The target is a DUF7344 domain-containing protein from an unclassified Haladaptatus, possibly just one domain of it: MPNSDNYHAPTLALGTAFELLANPMRRQVIYYLRESGQDVASVDELVECVHAETSVVNAPERARVGLVHRHLPKLADHGVIEFDSRSETVRYRDGHRLGAVVAFAAEHER

The starting binder is a 64-residue minibinder: MSEELAKAFAKFLSAISGRSEESFRAAIEMLEELGLSDEEILELFRSSGENYARRYREYLSKRQ

Modelled complex:
Amino acid sequence: MPNSDNYHAPTLALGTAFELLANPMRRQVIYYLRESGQDVASVDELVECVHAETSVVNAPERARVGLVHRHLPKLADHGVIEFDSRSETVRYRDGHRLGAVVAFAAEHER
Amino acid sequence: MSEELAKAFAKFLSAISGRSEESFRAAIEMLEELGLSDEEILELFRSSGENYARRYREYLSKRQ
């Protein structure tokens, strides 16, 4: 499993940013959090956003499963968001390195 | 330059569809802001495709 054994810590942060932002559901989550002006968003809001903005998932239930079990935990593991599974709320954590990549993606994808 | 970083960058760039000159220039500026050297940026573009590497070398020749 190459992802679990990477020892390039400084390049890991940048490479991790590129990896996290290569997935359209994760990009839409981050864009929504940055654009909403609110510090906290519910999982329900994110499900609606992802379902509306991507053609990858045809049903809100499938989007919810992917977000709750895969994408939100992955973003949280790398410090991009805080995910509270009990209250089903998400808080965006803006970082220097990720922020520059997100800004580029948001400006040049839309 | 790690191969993992280069592959992640290539996948990310492909997902954003940054084929326009504006998007290409913006990608360079982002990488410079992140502190990458000209050689590091060239290597990332080389791993992303020969057309990207050629365009970056052309950009460097005009930068003064």
């Amino acid at each position: 499993m190459p992802n679990s054994d990477n020892y390039h810590a400084p390049t890991l942060a940048l490479g991790t940013a590129f990896e996290l932002l290569a997935n359209p559901m994760r990009r839409q989550v981050i864009y929504y959090l940055r654009e909403s002006g609110q510090d906290v968003a519910s999982v329900d809001e994110l499900v609606e956003c992802v379902h509306a903005e991507t053609s990858v998932v045809n049903a809100p239930e499938r989007a919810r499963v992917g977000l709750v079990h895969r994408h939100l935990p992955k973003l949280a593991d790398h410090g991009v968001i805080e995910f509270d599974s009990r209250s089903e709320t998400v808080r965006y954590r803006d970082g220097h390195r990720l922020g520059a990549v997100v800004a580029f993606a948001a400006e040049h994808e839309r | 330059m790690s191969e993992e970083l280069a592959k992640a960058f290539a996948k990310f760039l492909s997902a954003i569809s940054g084929r326009s000159e504006e998007s290409f220039r913006a990608a360079i500026e982002m990488l410079e802001e992140l502190g990458l050297s000209d050689e590091e940026i060239l290597e990332l573009f080389r791993s992303s495709g020969e057309n990207y590497a050629r365009r970056y070398r052309e950009y460097l020749s005009k930068r003064q």

The site is mostly helical and joins two stretches of the target, L14 to R27 and H96 to R110. The binder covers it with its first two helices. Computation supplies every structure and every direction of binding change described here, and no measurement has confirmed them. Each mutant is made from, and compared with, the working design, meaning the best so far.

The first mutant combines L5Y and F9M in binder helix 1, where L5 touches target L14 and F18, and F9 touches F18. It ranks far worse, with no reliable bound structure. A bulkier polar ring at 5 or the lost ring at 9 may spoil the fit around F18.

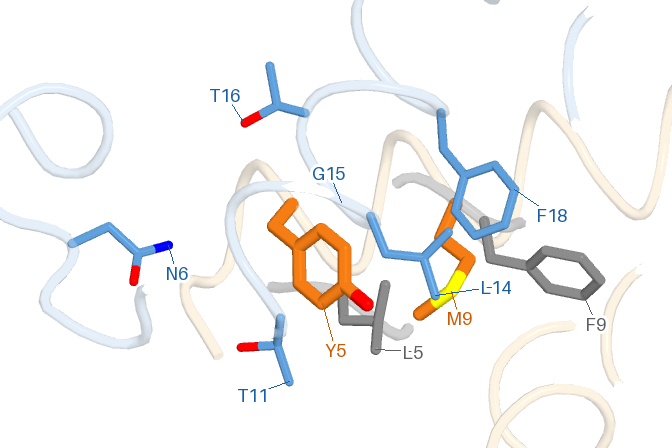
L5Y and F9M near target L14, G15 and F18, with old side chains gray, new ones orange and target residues blue. Throughout, dashed lines are the polar contacts of just the one model drawn; the text follows the consensus of the predictions, so the two can differ.

Next come L13I and M30P. Binder L13 has no steady target contact, while M30, in helix 2, meets target F18, A100, V101 and F104. The predicted effect is strongly negative, and the binder cannot be placed with confidence. Proline lacks the backbone NH a helix needs and cannot match methionine's reach, making it the likelier cause.

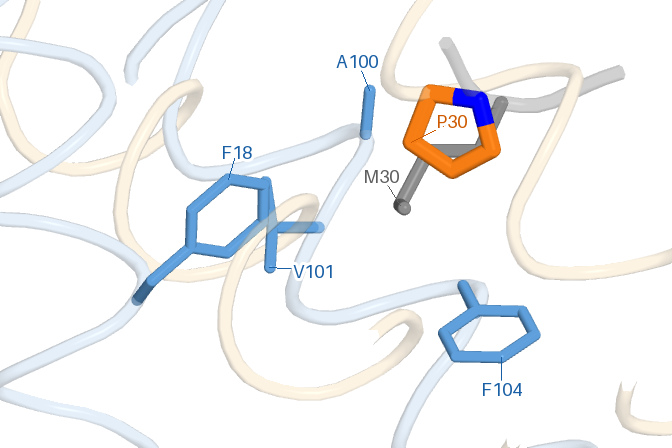
M30P beside target F18, A100, V101 and F104.

K11R and S23A alter a binder lysine lying against target A22 and a serine hydrogen-bonded to target H108. This mutant ranks worse. A23 still touches H108 but cannot form that bond, R11 only grazes A22, and binder A15 loses A22. Either loosened edge could be responsible.

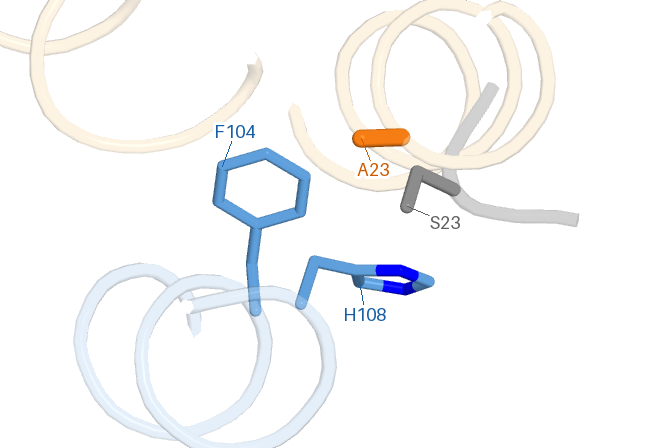
S23A beside target F104 and H108.

M30I and E33W both fall in binder helix 2, where M30 spans four nonpolar target residues and E33 brushes target A100. A much weaker binder is expected, and no dependable pose emerges. Branched isoleucine may not fit where flexible methionine does, or tryptophan may crowd the rim.

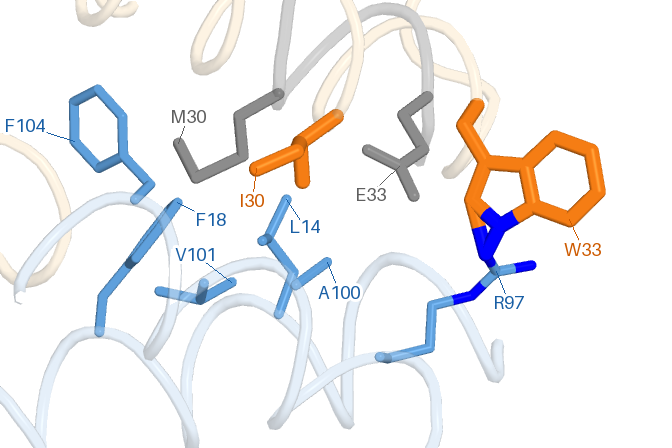
M30I and E33W near target F18, R97, A100, V101 and F104.

In binder helix 1, E4D changes a residue with no steady target contact, and A15S one that rests on target A22. The ranking is about the same, so neither is kept. S15 retains that contact and adds hydrogen bonds to the A22 backbone and target R27. These may merely repay the cost of stripping water from the hydroxyl.

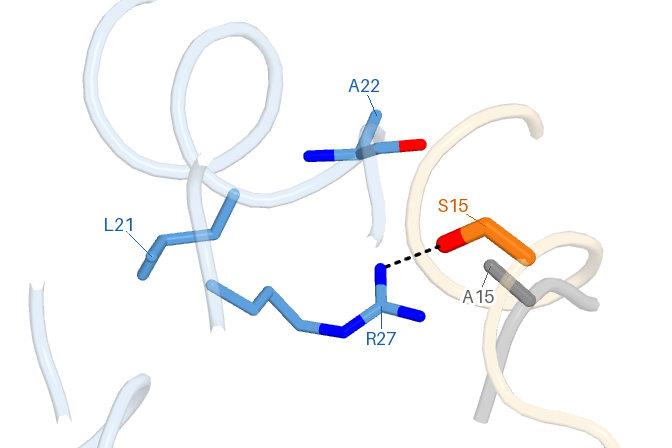
A15S with target L21, A22 and R27.

A8L and A26M enlarge two binder alanines, the first facing target G15 and the second F104 and H108. The predicted effect is negative. Both keep their partners and M26 also reaches target E107, but binder K11 loses A22. The added bulk may hold the helices slightly off their best fit.

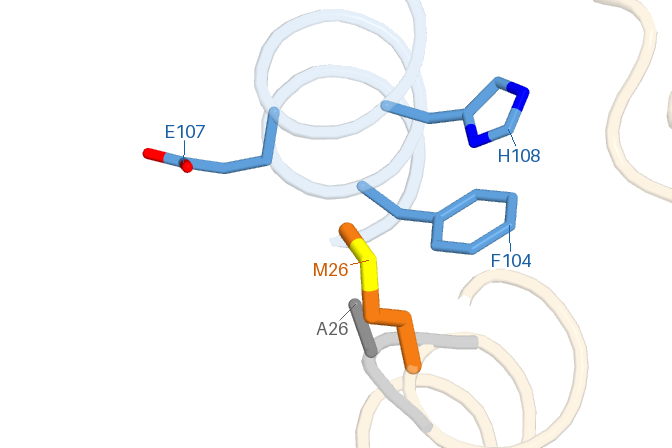
A26M with target F104, E107 and H108.

Another mutant pairs A15S, facing target A22, with A27L in helix 2, where the alanine touches target F104. The predicted effect is roughly neutral, and the working design stays. S15 again hydrogen-bonds to target R27, L27 keeps the F104 contact, and binder A26 loses H108. There seems to be room for leucine, with no evident benefit here.

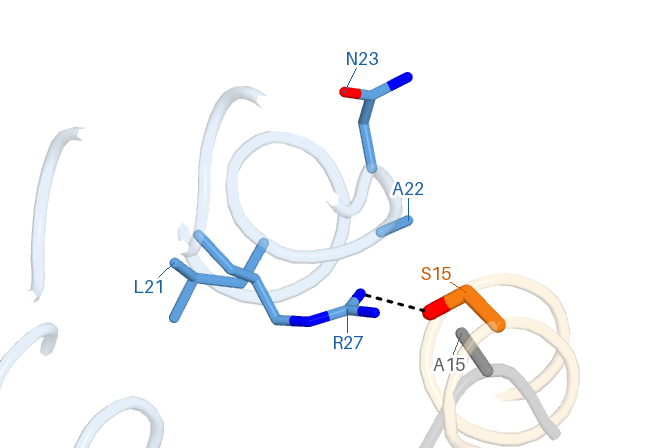
A15S near target L21, A22, N23 and R27.

F9L and E22G replace a binder ring touching target F18 and a helix 2 glutamate at the fringe of target H108. The pair ranks far worse and yields no trustworthy pose. Leucine may cover F18 less well, while glycine may destabilize the helix.

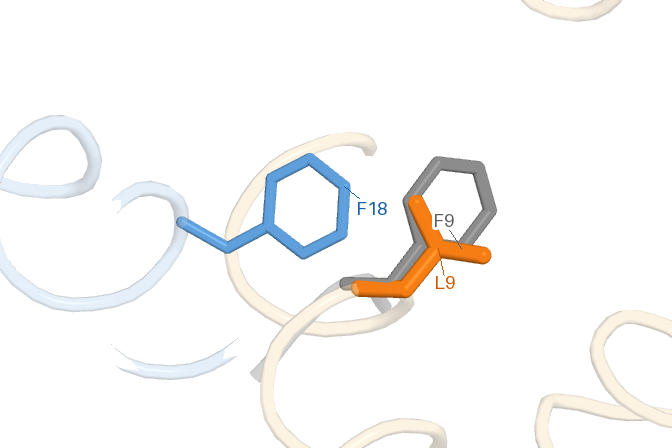
F9L beside target F18.

With A15Y and A27G, the binder alanine against target A22 grows and the one against F104 shrinks. The predicted effect is strongly negative, leaving the binding position uncertain. Tyrosine may be too large for its space, and glycine gives up both a methyl contact and helix stability.

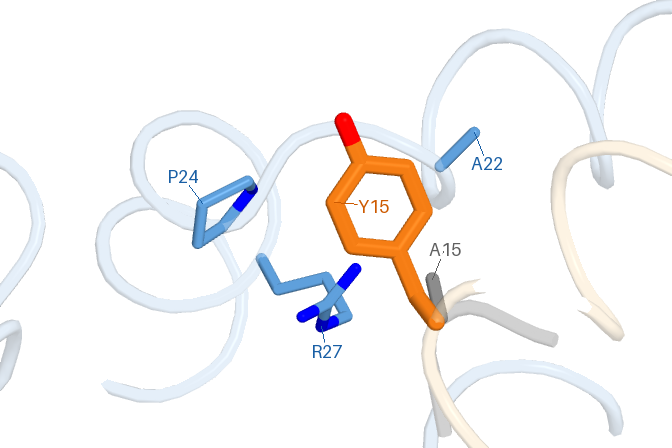
A15Y near target A22, P24 and R27.

F12V and A15D follow. Binder F12 sits among target F18, L21, V101, F104 and A105, with A15 nearby on A22. This is expected to be a far weaker binder, and no convincing complex is found. Valine probably leaves a hollow in the nonpolar center, and aspartate may be costly to bury.

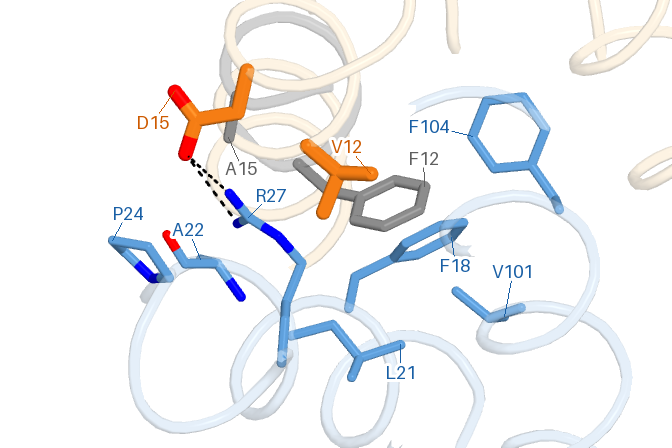
F12V and A15D among target F18, L21, A22, R27, V101 and F104.

A26E and R54E put glutamates where the binder touches target F104 and H108, and in helix 4, which has no steady target contact at 54. The mutant ranks far worse. The pose shifts, and although E26 hydrogen-bonds to H108, it lies close to target E107. Repulsion between these like charges is a plausible cause, though the charge reversal at 54 may contribute.

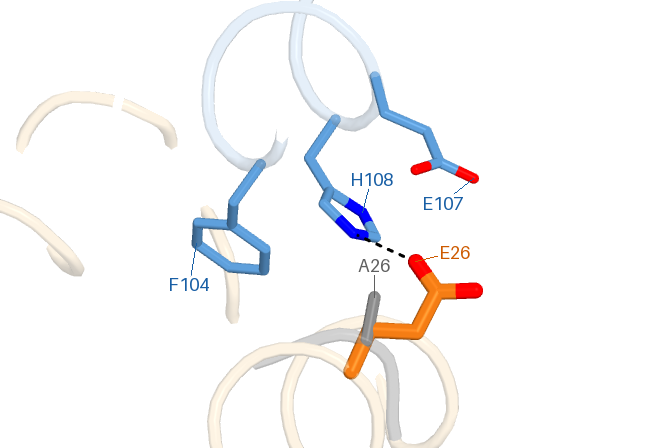
A26E with target F104, E107 and H108.

A15I and E22S change the binder alanine on target A22 and the glutamate skimming H108. A much weaker binder is expected. Both contacts persist and binder I16 gains target F104, so the contacts do not explain the drop. Isoleucine may be too bulky at 15, or serine may support helix 2 less well.

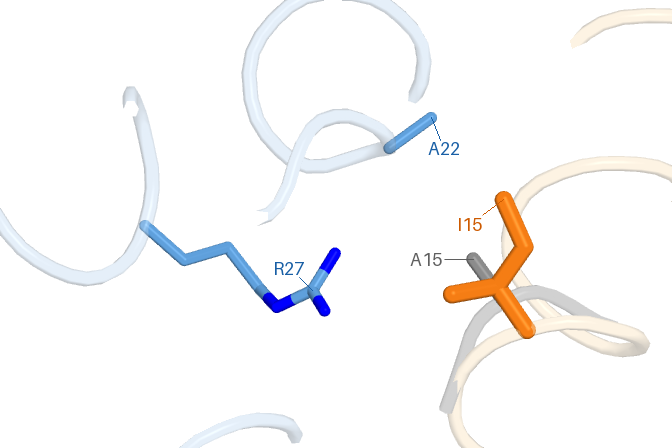
A15I beside target A22 and R27.

F12H and M30A alter two binder residues that share target F18, V101 and F104. The predicted effect is strongly negative, with no well-defined pose. A polar ring and a much shorter side chain would probably both leave this greasy patch poorly covered.

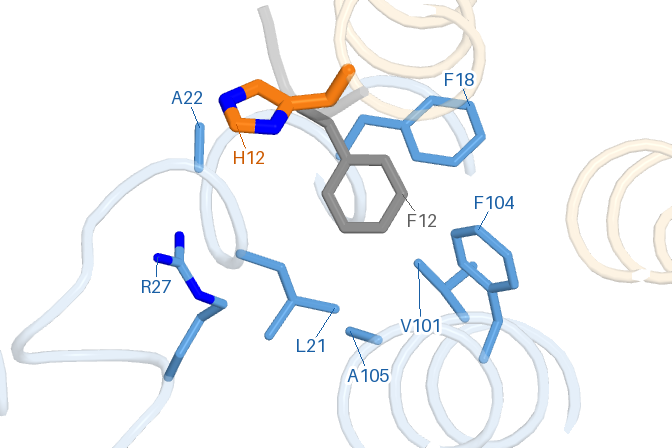
F12H among target F18, L21, V101, F104 and A105.

S17G lies in the loop after binder helix 1 and S48A in helix 3, and neither serine steadily touches the target. This mutant ranks better and becomes the working design. G17 now grazes target F104 and binder L13 gains contact with it, while binder S23 loses its hydrogen bond to H108. The contacts offer no clear explanation. Glycine may ease the turn, or alanine may stabilize its helix.

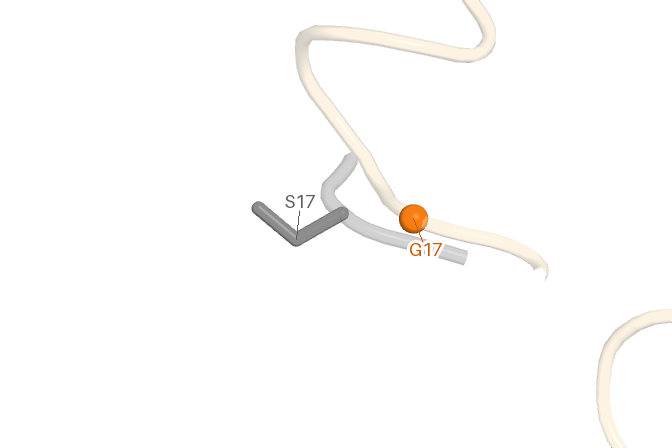
S17G, with no target residue close enough to be drawn.

On that background, G18I replaces a binder loop glycine with no steady target contact, and A27L the alanine against target F104. The predicted effect is positive, and both are carried forward. I18 and L27 each touch F104, and the hydrogen bond from S23 to H108 returns, although binder L13, I16 and M30 lose target F104, H108 and F18 respectively. Fuller nonpolar coverage of F104 probably helps. A27L brought no gain alongside A15S, which hints at a role for I18 without isolating it.

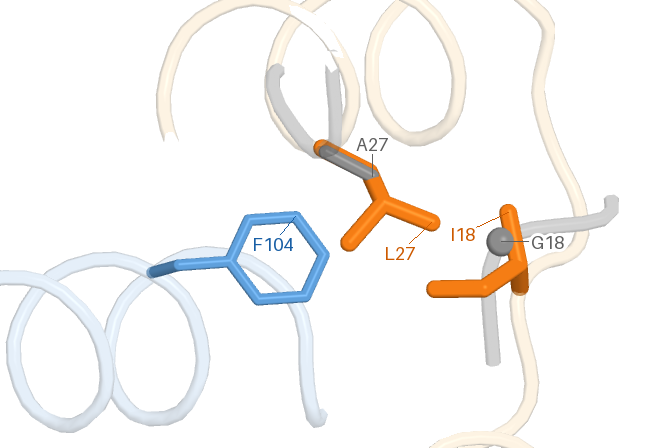
A27L and G18I around target F104.

A15L and E33D replace the binder alanine on target A22 and a glutamate lightly touching target H96 and A100. The result ranks far worse. L15 still meets A22, but D33 has no steady contact and binder I16 loses target A105. Leucine may wedge the end of helix 1 outward, consistent with the other bulky residues tried at 15, though aspartate is also a poor helix former.

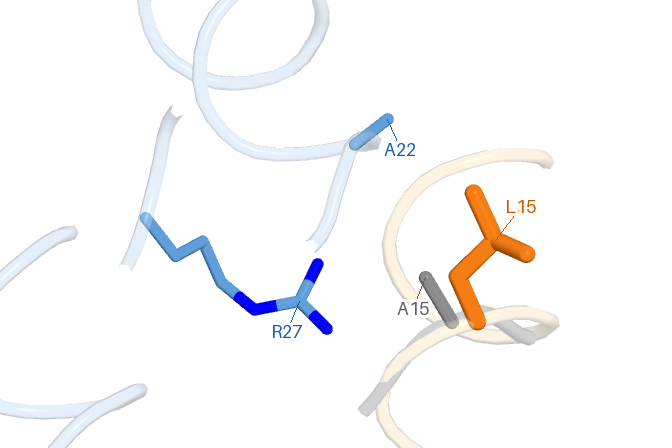
A15L beside target A22 and R27.

S23D and L34M sit at opposite ends of binder helix 2, where S23 hydrogen-bonds to target H108 and L34 touches R97 and A100. This mutant is expected to be a weaker binder. D23 keeps the hydrogen bond and adds a salt bridge to target R110, while M34 trades R97 for L14. An exposed salt bridge may be worth little, and methionine may fit less snugly, but the contacts leave the cause open.

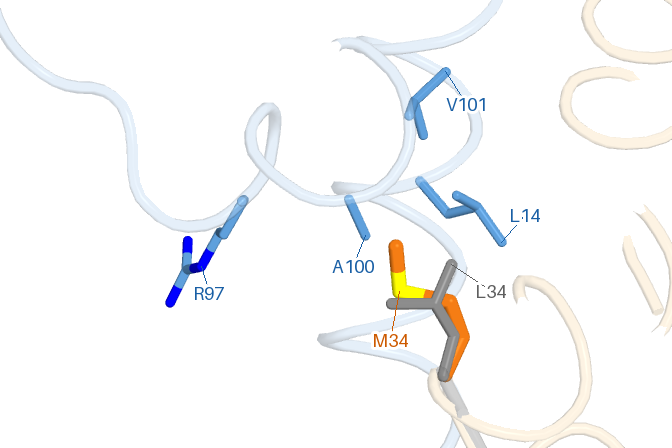
L34M near target L14, R97, A100 and V101.

The best design overall carries S17G, G18I, A27L and S48A, and ranks far better than the start: MSEELAKAFAKFLSAIGIRSEESFRALIEMLEELGLSDEEILELFRSAGENYARRYREYLSKRQ

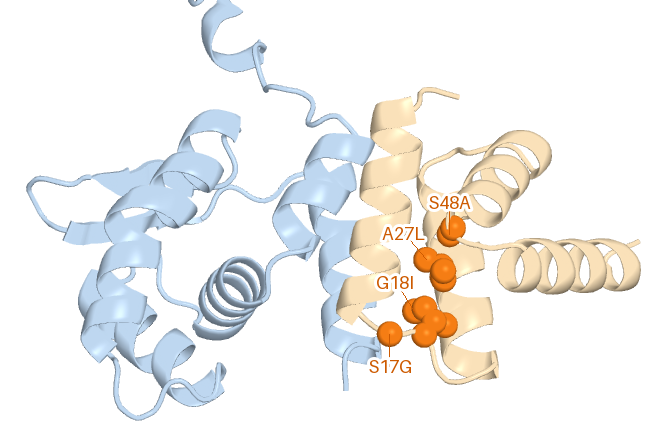
The final complex, with the target pale blue, the binder pale orange and side chains that differ from the start as orange spheres.

Its interface is confidently predicted. Because every mutant carries two substitutions, the lessons for single positions remain inferences.

The predictions favor a nonpolar center, with binder F12 and M30 against the target patch around V101 and F104, and L5 and F9 against F18. Every mutant altering one of these four ranks far worse. They also favor surrounding target F104 with aliphatic side chains at binder 18 and 27, alongside glycine at 17 and alanine at 48. At the edges, the best model keeps binder I16 against target R27, A105 and E109, L34 against R97 and A100, S23 hydrogen-bonded to H108, and K11 in a salt bridge with E19.

Small side chains are favored at binder 8, 15 and 26, with serine tolerated at 15. The predictions argue against bulk or charge facing target A22, an acid near target E107, and proline or glycine within binder helix 2. Extra hydrogen bonds and salt bridges bring no predicted gain by their mere presence, so close nonpolar fit comes first.